# Reshaping a nanobody against a PIN domain protein

The starting design is a 116-residue nanobody that rests its CDR2 and CDR3 loops on a mostly helical face of the target, a PIN domain-containing protein from the TACK group of archaea.

Target sequence: MSLILIDTNVFLELLLGRKRAEECERLLDLVSKGEIEAVVTHFSVHALEAILKDSEALILLLRNIQYSSGLYVYSTDLTEEEAIAIVSQKMGRDFDDSLQYYVAKKLGAECIVSFDKHFDGLDIPRVEPKHILERTRKR

Starting binder sequence: EVQLVESGGGLVQPGRSLTLSCAASGFTLGGNKMGWYRQAPGKQRELVAAIFGSITNYADSVKGRFTISRDNAKNSIYLQMNSLRPEDTALYYCAAKGLFSSTKYWGQGTQVTVSS

The predicted pose of the binder on its target:
């Protein structure tokens, strides 16, 4: 199974019970069991903390991230973030999106799983959780 | 053994209120996402309300009328149902799951009937 990068909004869709929560739940279930290998950036984890603003929800989230066999957390360092900022400026792209793309490229992720169409047109495809689920089902 | 036991269902008139309770045993509520589901005759089971930590979400059909809450000391969740309507008539189930899990543990259900 090739590595995927999971963007912040996939977790948010599940956590906030939005319309596409069910496909996000199914994807994260497979990741938690180690059937799919995925990376989430520490940047995304911090963004989730800032949005939730609830200690009990955060403890539950962090526990589930830590105990998911297929989920890896990648933390960028300052040297990497300087490089990301330069690329962001040069390409006219949001720093947050540029960080996710950088990590996906660095780790050799086959795709970025995100509902954010700003990732369209990159040399790494953007897919939605349902597309991953369809591919896994065929296996 | 994980068990979820619902109570508080009954027959009520439209416009009245009812409180459902769900007591959990064999696990601690704070480690799970909890929810209320309902199934009307001939319909699929649908989410009514969910809670993890203090974060709640509701089906559109019940927003502003129903409130989910949690009491960690009693290892229980509740559903306060106000302004009940005939279309709220259903078998109400308590459910528990891990945050990222698609597998749910179900209670046996408690009947709510809203009729004149």

Residues are numbered sequentially along each chain, not by an antibody scheme. The binder's Phe52, Leu99 and Phe100 cover a leucine-rich patch of the target. Around it, binder Arg70 and Lys97 form salt bridges with target Glu56 and Glu25, while binder Ser54, Asn72 and Ser102 hydrogen-bond to target Asp54, Glu56 and Asp29, respectively. All structures and binding changes here are computed predictions, not laboratory observations. Each round starts from the current lead, the best design so far.

1. Say we put valine in place of Phe52 and methionine in place of Gly53 in the binder's CDR2: gain, loss, or no real change in binding? A large predicted loss. Phe52 lies against target Leu15, Ala57 and Leu60, and Gly53 grazes target Asp54, Glu56 and Ala57. The variant cannot be placed reliably, so lost aromatic packing and crowding at position 53 both remain possible causes.

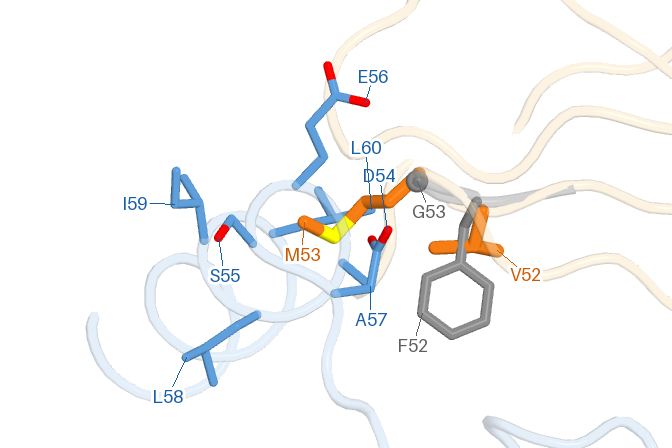
Valine in place of Phe52 and methionine in place of Gly53, overlaid on the earlier pose beside target Asp54 through Leu60, with old side chains gray, new ones orange and target residues blue. Only one of the repeated predictions is pictured each time, with dashes for its possible hydrogen bonds; the text goes by what most predictions agree on, which may be fewer bonds.

2. Suppose we introduce serine in place of Gly30 in CDR1: what happens to binding? Predicted binding increases, and this variant becomes the current lead. Glycine only brushes target Leu60, while serine brushes target Glu56 as well. A small polar group may suit this edge, or serine may steady the loop, but such faint contacts do not establish a cause.

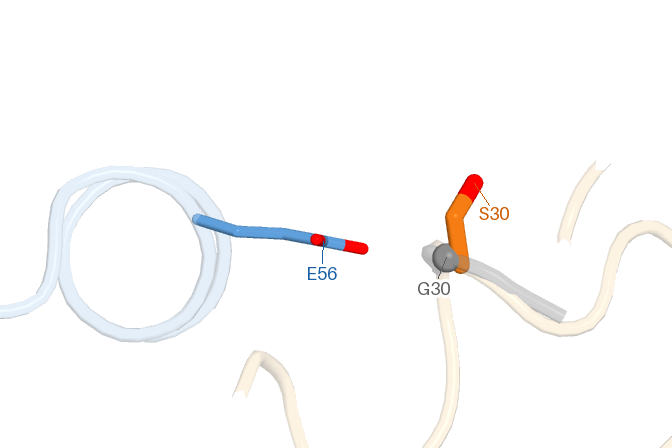
Serine in place of Gly30, beside target Glu56.

3. Can leucine in place of Ser102 in CDR3 be regarded as beneficial for engaging the target? No, it is predicted to be inconsequential, and serine stays. Serine touches target Glu25 and Asp29 and hydrogen-bonds to the latter. Leucine keeps both neighbors, adds target Arg26 and bonds to Asp29 through its backbone. Binder Leu99 gains a backbone hydrogen bond to target Asn64, while binder Lys97 stops packing against target Glu25, so the changes may cancel.

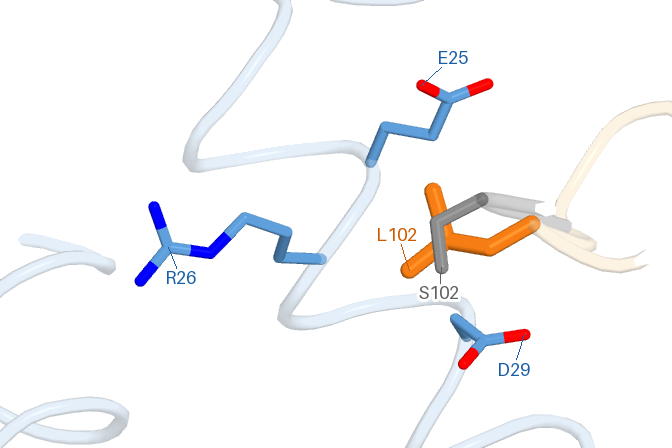
Leucine in place of Ser102, with target Glu25, Arg26 and Asp29.

4. Do isoleucine in place of Asn32 in CDR1 and glycine in place of Phe52 in CDR2 strengthen or weaken the complex? They greatly weaken it in the model. Position 32 skims target Leu60 before and after, but Gly52 loses target Leu15 and scarcely reaches Ala57 and Leu60. Binder Ile55 and Leu99 pick up some hydrophobic packing. The missing ring is the likelier cause, though neither replacement is tested alone.

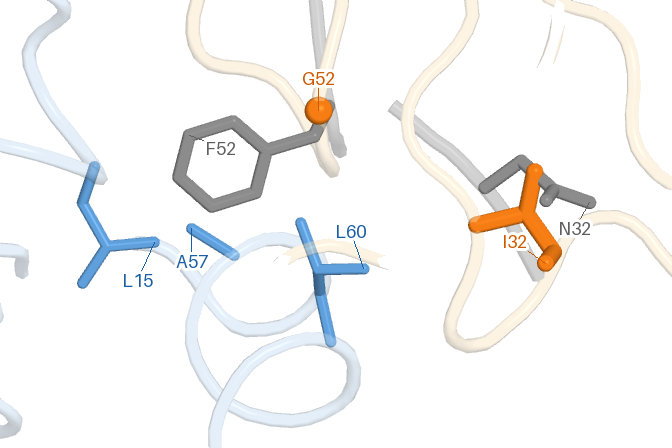
Glycine in place of Phe52 and isoleucine in place of Asn32, with target Leu15, Ala57 and Leu60.

5. What is the impact on binding strength of histidine in place of Ser30 in CDR1 and tyrosine in place of Gly53 in CDR2? Computed strength falls sharply. Where the old residues make only light contact, histidine hydrogen-bonds to target Glu56 and tyrosine lies across target Asp54, Glu56 and Ala57. However, binder Arg70 and Asn72 lose their bonds to Glu56, and binder Leu99 leaves target Leu60. Together, the larger side chains may displace better interactions than they supply.

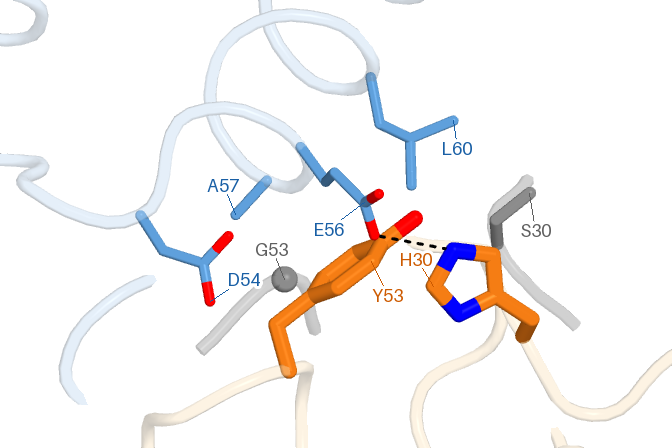
Tyrosine in place of Gly53 and histidine in place of Ser30, with target Asp54, Glu56, Ala57 and Leu60.

6. Say we engineer phenylalanine in place of Leu99 in CDR3: gain, loss, or no real change? A heavy loss is predicted. Leucine nestles among target Leu15, Leu60, Leu61 and Asn64, whereas the variant finds no dependable position. Both side chains are hydrophobic, which suggests that shape matters here too.

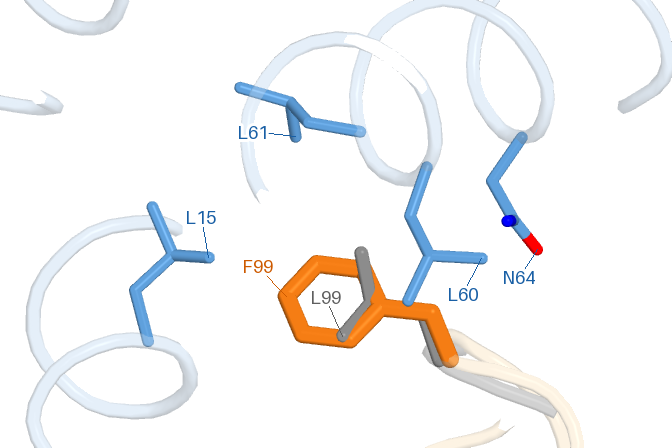
Phenylalanine in place of Leu99, with target Leu15, Leu60, Leu61 and Asn64.

7. If we introduce tyrosine in place of Phe100 in CDR3, what happens to binding? It is predicted to drop steeply. Phe100 sits among target Phe11, Leu14, Leu28, Leu61, Asn64 and Ile65, with its backbone hydrogen-bonded to that of target Asp29. The variant's placement is uncertain, but an added hydroxyl would plausibly lack room or a partner in this largely nonpolar pocket.

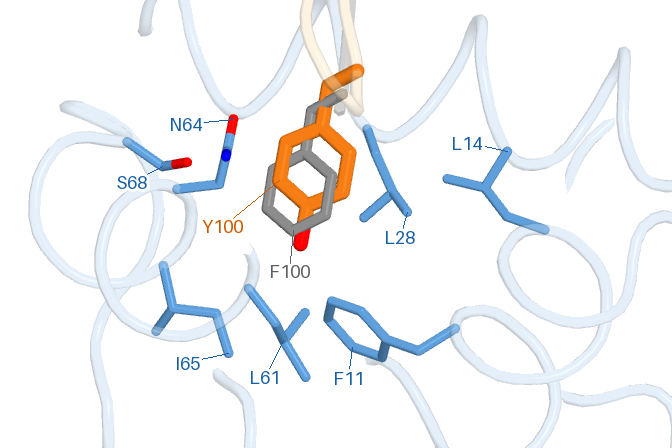
Tyrosine in place of Phe100, with target Phe11, Leu14, Leu28, Leu61, Asn64 and Ile65.

8. Can lysine in place of Gly53 in CDR2, with isoleucine in place of Phe100 in CDR3, be considered beneficial? No, the pair is predicted to be highly detrimental. No trustworthy arrangement emerges, even though lysine might seem suited to nearby target Asp54 and Glu56. It may be too bulky, isoleucine may underfill the ring's pocket, or both.

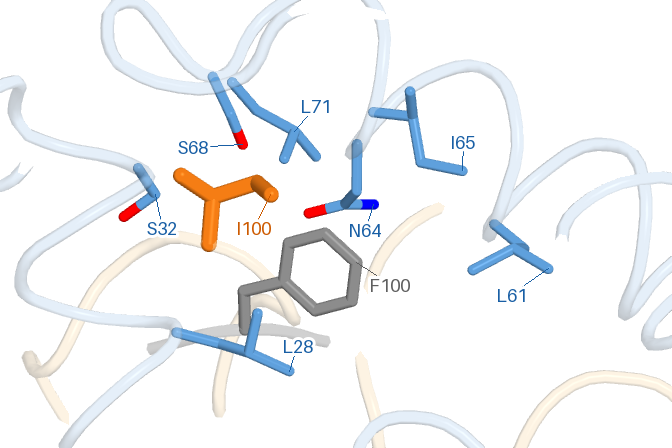
Isoleucine in place of Phe100, overlaid on the earlier pose near target Leu28, Leu61, Asn64 and Ile65.

9. Does asparagine in place of Gly53 in CDR2 strengthen or weaken the complex? It weakens the modelled complex greatly. Unlike glycine, asparagine presses against target Asp54 and hydrogen-bonds to target Glu56. Other contacts appear, including a salt bridge from binder Lys33 to target Glu25, but binder Ile55, Asn72 and Leu99 lose their holds on target Leu52, Glu56 and Leu60, respectively. Even a modest side chain here seems to shift how the binder sits.

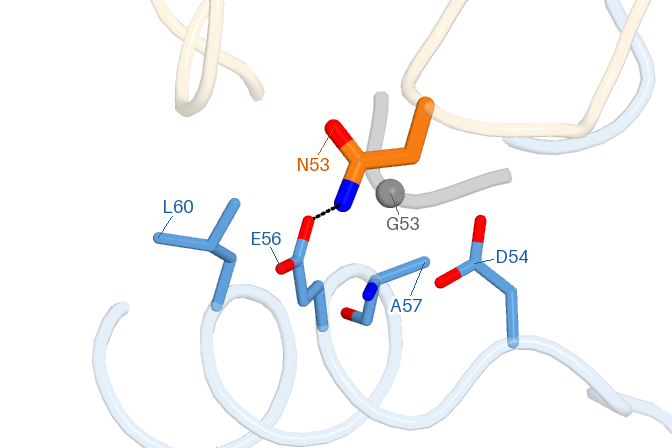
Asparagine in place of Gly53, with target Asp54, Glu56, Ala57 and Leu60.

10. How does glycine in place of Leu99 in CDR3 affect binding strength? Predicted strength decreases severely. Glycine has no side chain to take over leucine's packing against target Leu15, Leu60, Leu61 and Asn64, and it may also loosen the loop. The model cannot settle on a bound structure.

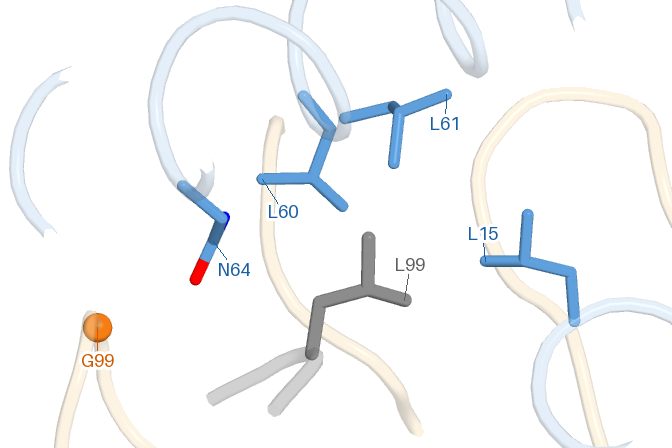
Glycine in place of Leu99, overlaid on the earlier pose with target Leu15, Leu60, Leu61 and Asn64.

11. Say we build in tyrosine in place of Ser101 in CDR3: gain, loss, or no real change? A large computed loss. Serine lightly touches target Glu25 and Asp29, while tyrosine rests on target Ser32 and hydrogen-bonds to the backbone of target Tyr67. Binder Leu99 gains a bond to target Asn64, but binder Lys97 and Ser102 stop packing against target Glu25, and binder Asn72 releases target Glu56. Accommodating the ring may pull the loop out of position.

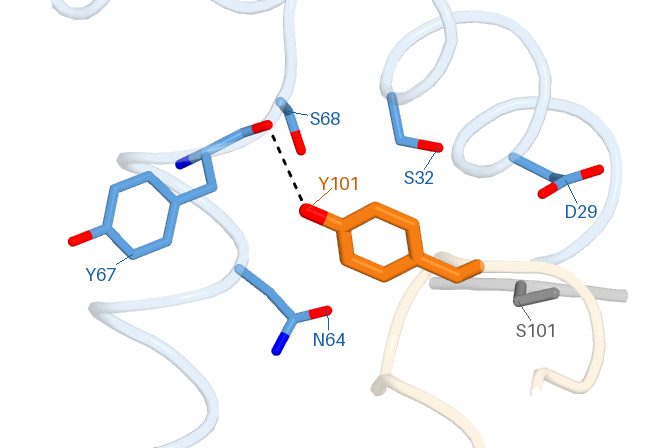
Tyrosine in place of Ser101, with target Asp29, Ser32 and Tyr67.

12. Suppose we introduce threonine in place of Ser101 in CDR3: what happens to binding? It is expected to decrease. Threonine keeps serine's faint contacts and also grazes target Ser32. Binder Leu99 and Lys97 change contacts just as in round 3, where there is no clear cost, so the contacts explain little. The position may simply disfavor extra bulk.

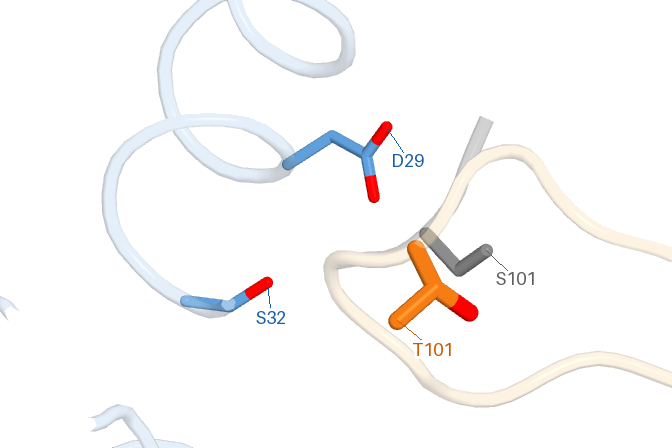
Threonine in place of Ser101, with target Asp29 and Ser32.

13. Is serine in place of Phe100 in CDR3 beneficial for engaging the target? No, the prediction is strongly detrimental. The variant has no well-defined placement. A small polar side chain presumably leaves empty the pocket around target Phe11, Leu14, Leu28, Leu61 and Ile65 that phenylalanine fills.

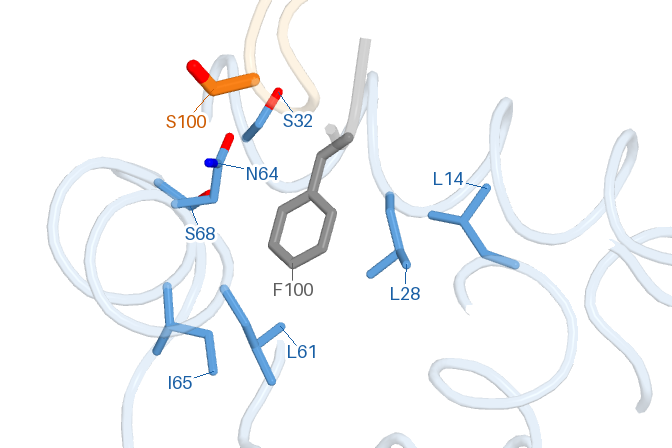
Serine in place of Phe100, overlaid on the earlier pose near target Leu14, Leu28, Leu61 and Ile65.

14. Does tryptophan in place of Gly31 in CDR1 strengthen or weaken the complex? It is predicted to weaken it. Glycine just reaches target Leu60, whereas tryptophan leans on target Arg63, and binder Ile55 gains packing against target Ala57. These added contacts do not account for the decline, though the loop may need glycine's flexibility.

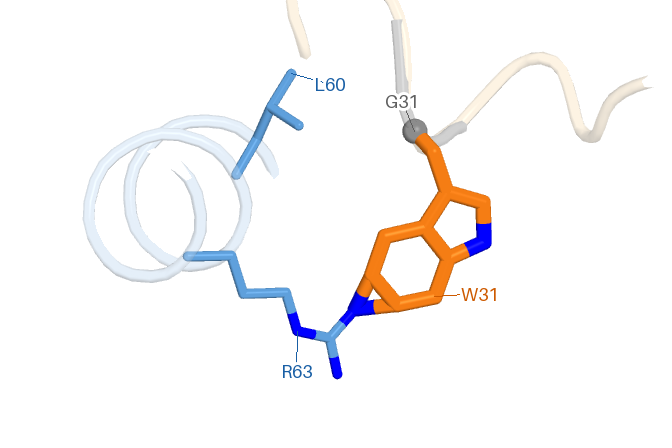
Tryptophan in place of Gly31, with target Leu60 and Arg63.

15. What is the impact of histidine in place of Gly53 in CDR2 and methionine in place of Leu99 in CDR3? Modelled binding strength decreases greatly. The complex is too uncertain to assign new contacts. Histidine adds bulk beside target Asp54 and Glu56, and unbranched methionine may fit the target's leucines less snugly, but the effects cannot be separated.

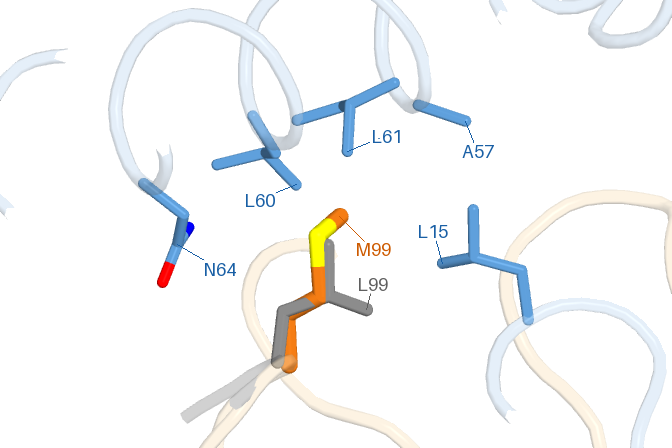
Methionine in place of Leu99, with target Leu15, Ala57, Leu60, Leu61 and Asn64.

16. Say we put histidine in place of both Phe100 and Lys104 in CDR3: gain, loss, or no real change? A large predicted loss. Phe100 fills the hydrophobic pocket, while Lys104 only skims target Glu25, and the variant yields no reliable complex. A smaller, more polar ring in the pocket is a reasonable suspect, although losing lysine's charge could contribute.

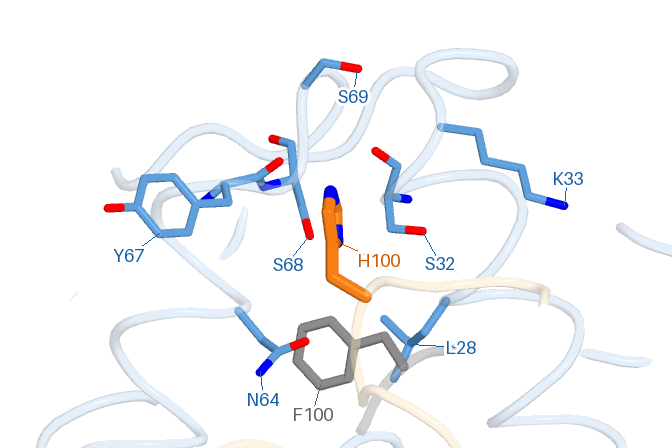
Histidine in place of Phe100, overlaid on the earlier pose near target Leu28, Ser32, Asn64 and Ser68.

17. If we introduce glycine in place of Ser54 in CDR2 and aspartate in place of Thr103 in CDR3, what happens to binding? Predicted binding increases, and both replacements join the current lead. Gly54 keeps the backbone hydrogen bond to target Asp54 but gives up serine's side-chain bond. Where threonine has no steady contact, Asp103 forms a salt bridge with target Lys33, although it also approaches the negative charge of target Asp29. Binder Asn72 loses its bond to target Glu56. The new bridge may outweigh these costs, but neither replacement can be credited alone.

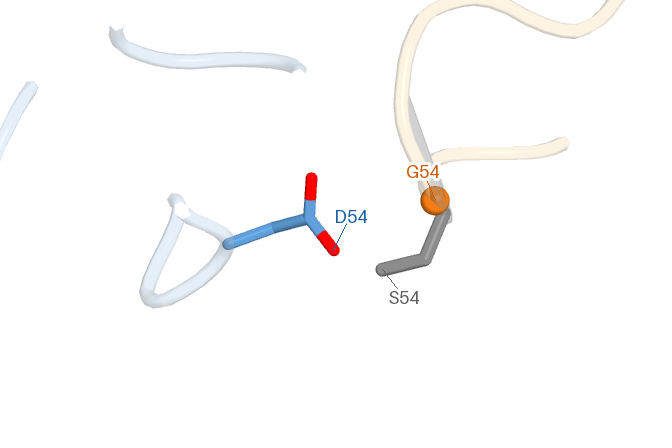
Glycine in place of Ser54, beside target Asp54.

The best design overall carries serine in place of Gly30, glycine in place of Ser54 and aspartate in place of Thr103. It is predicted to bind far better than the starting design, and its interface is modelled with confidence.

Final binder sequence: EVQLVESGGGLVQPGRSLTLSCAASGFTLSGNKMGWYRQAPGKQRELVAAIFGGITNYADSVKGRFTISRDNAKNSIYLQMNSLRPEDTALYYCAAKGLFSSDKYWGQGTQVTVSS

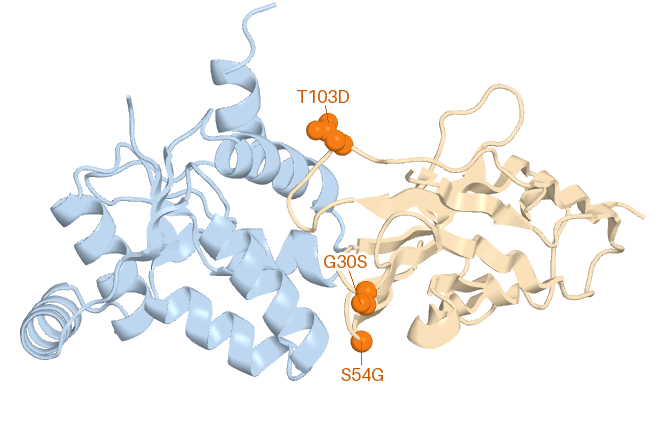
The whole final complex, with the target pale blue, the binder pale orange and the side chains that differ from the start as orange spheres.

For this target, the predictions favor a closely fitted hydrophobic core: phenylalanine at binder position 100, in the pocket around target Leu28, Leu61 and Ile65, and leucine at binder position 99, against target Leu15, Leu60 and Leu61. Both larger and smaller replacements fare badly at each. Binder Phe52 also appears worth keeping, though it is only ever replaced alongside another residue.

Around that core, the predictions favor complementary charges, with binder Arg70 facing target Glu56, binder Lys97 and Lys104 facing target Glu25, and binder Asp103, introduced together with Gly54, facing target Lys33. They also favor small residues at the binder's margins: serine at 30 and 101, and glycine at 31 and 53. Added bulk at 31, 53 or 101 is best avoided, since it lowers predicted binding even when the new side chain makes contacts of its own.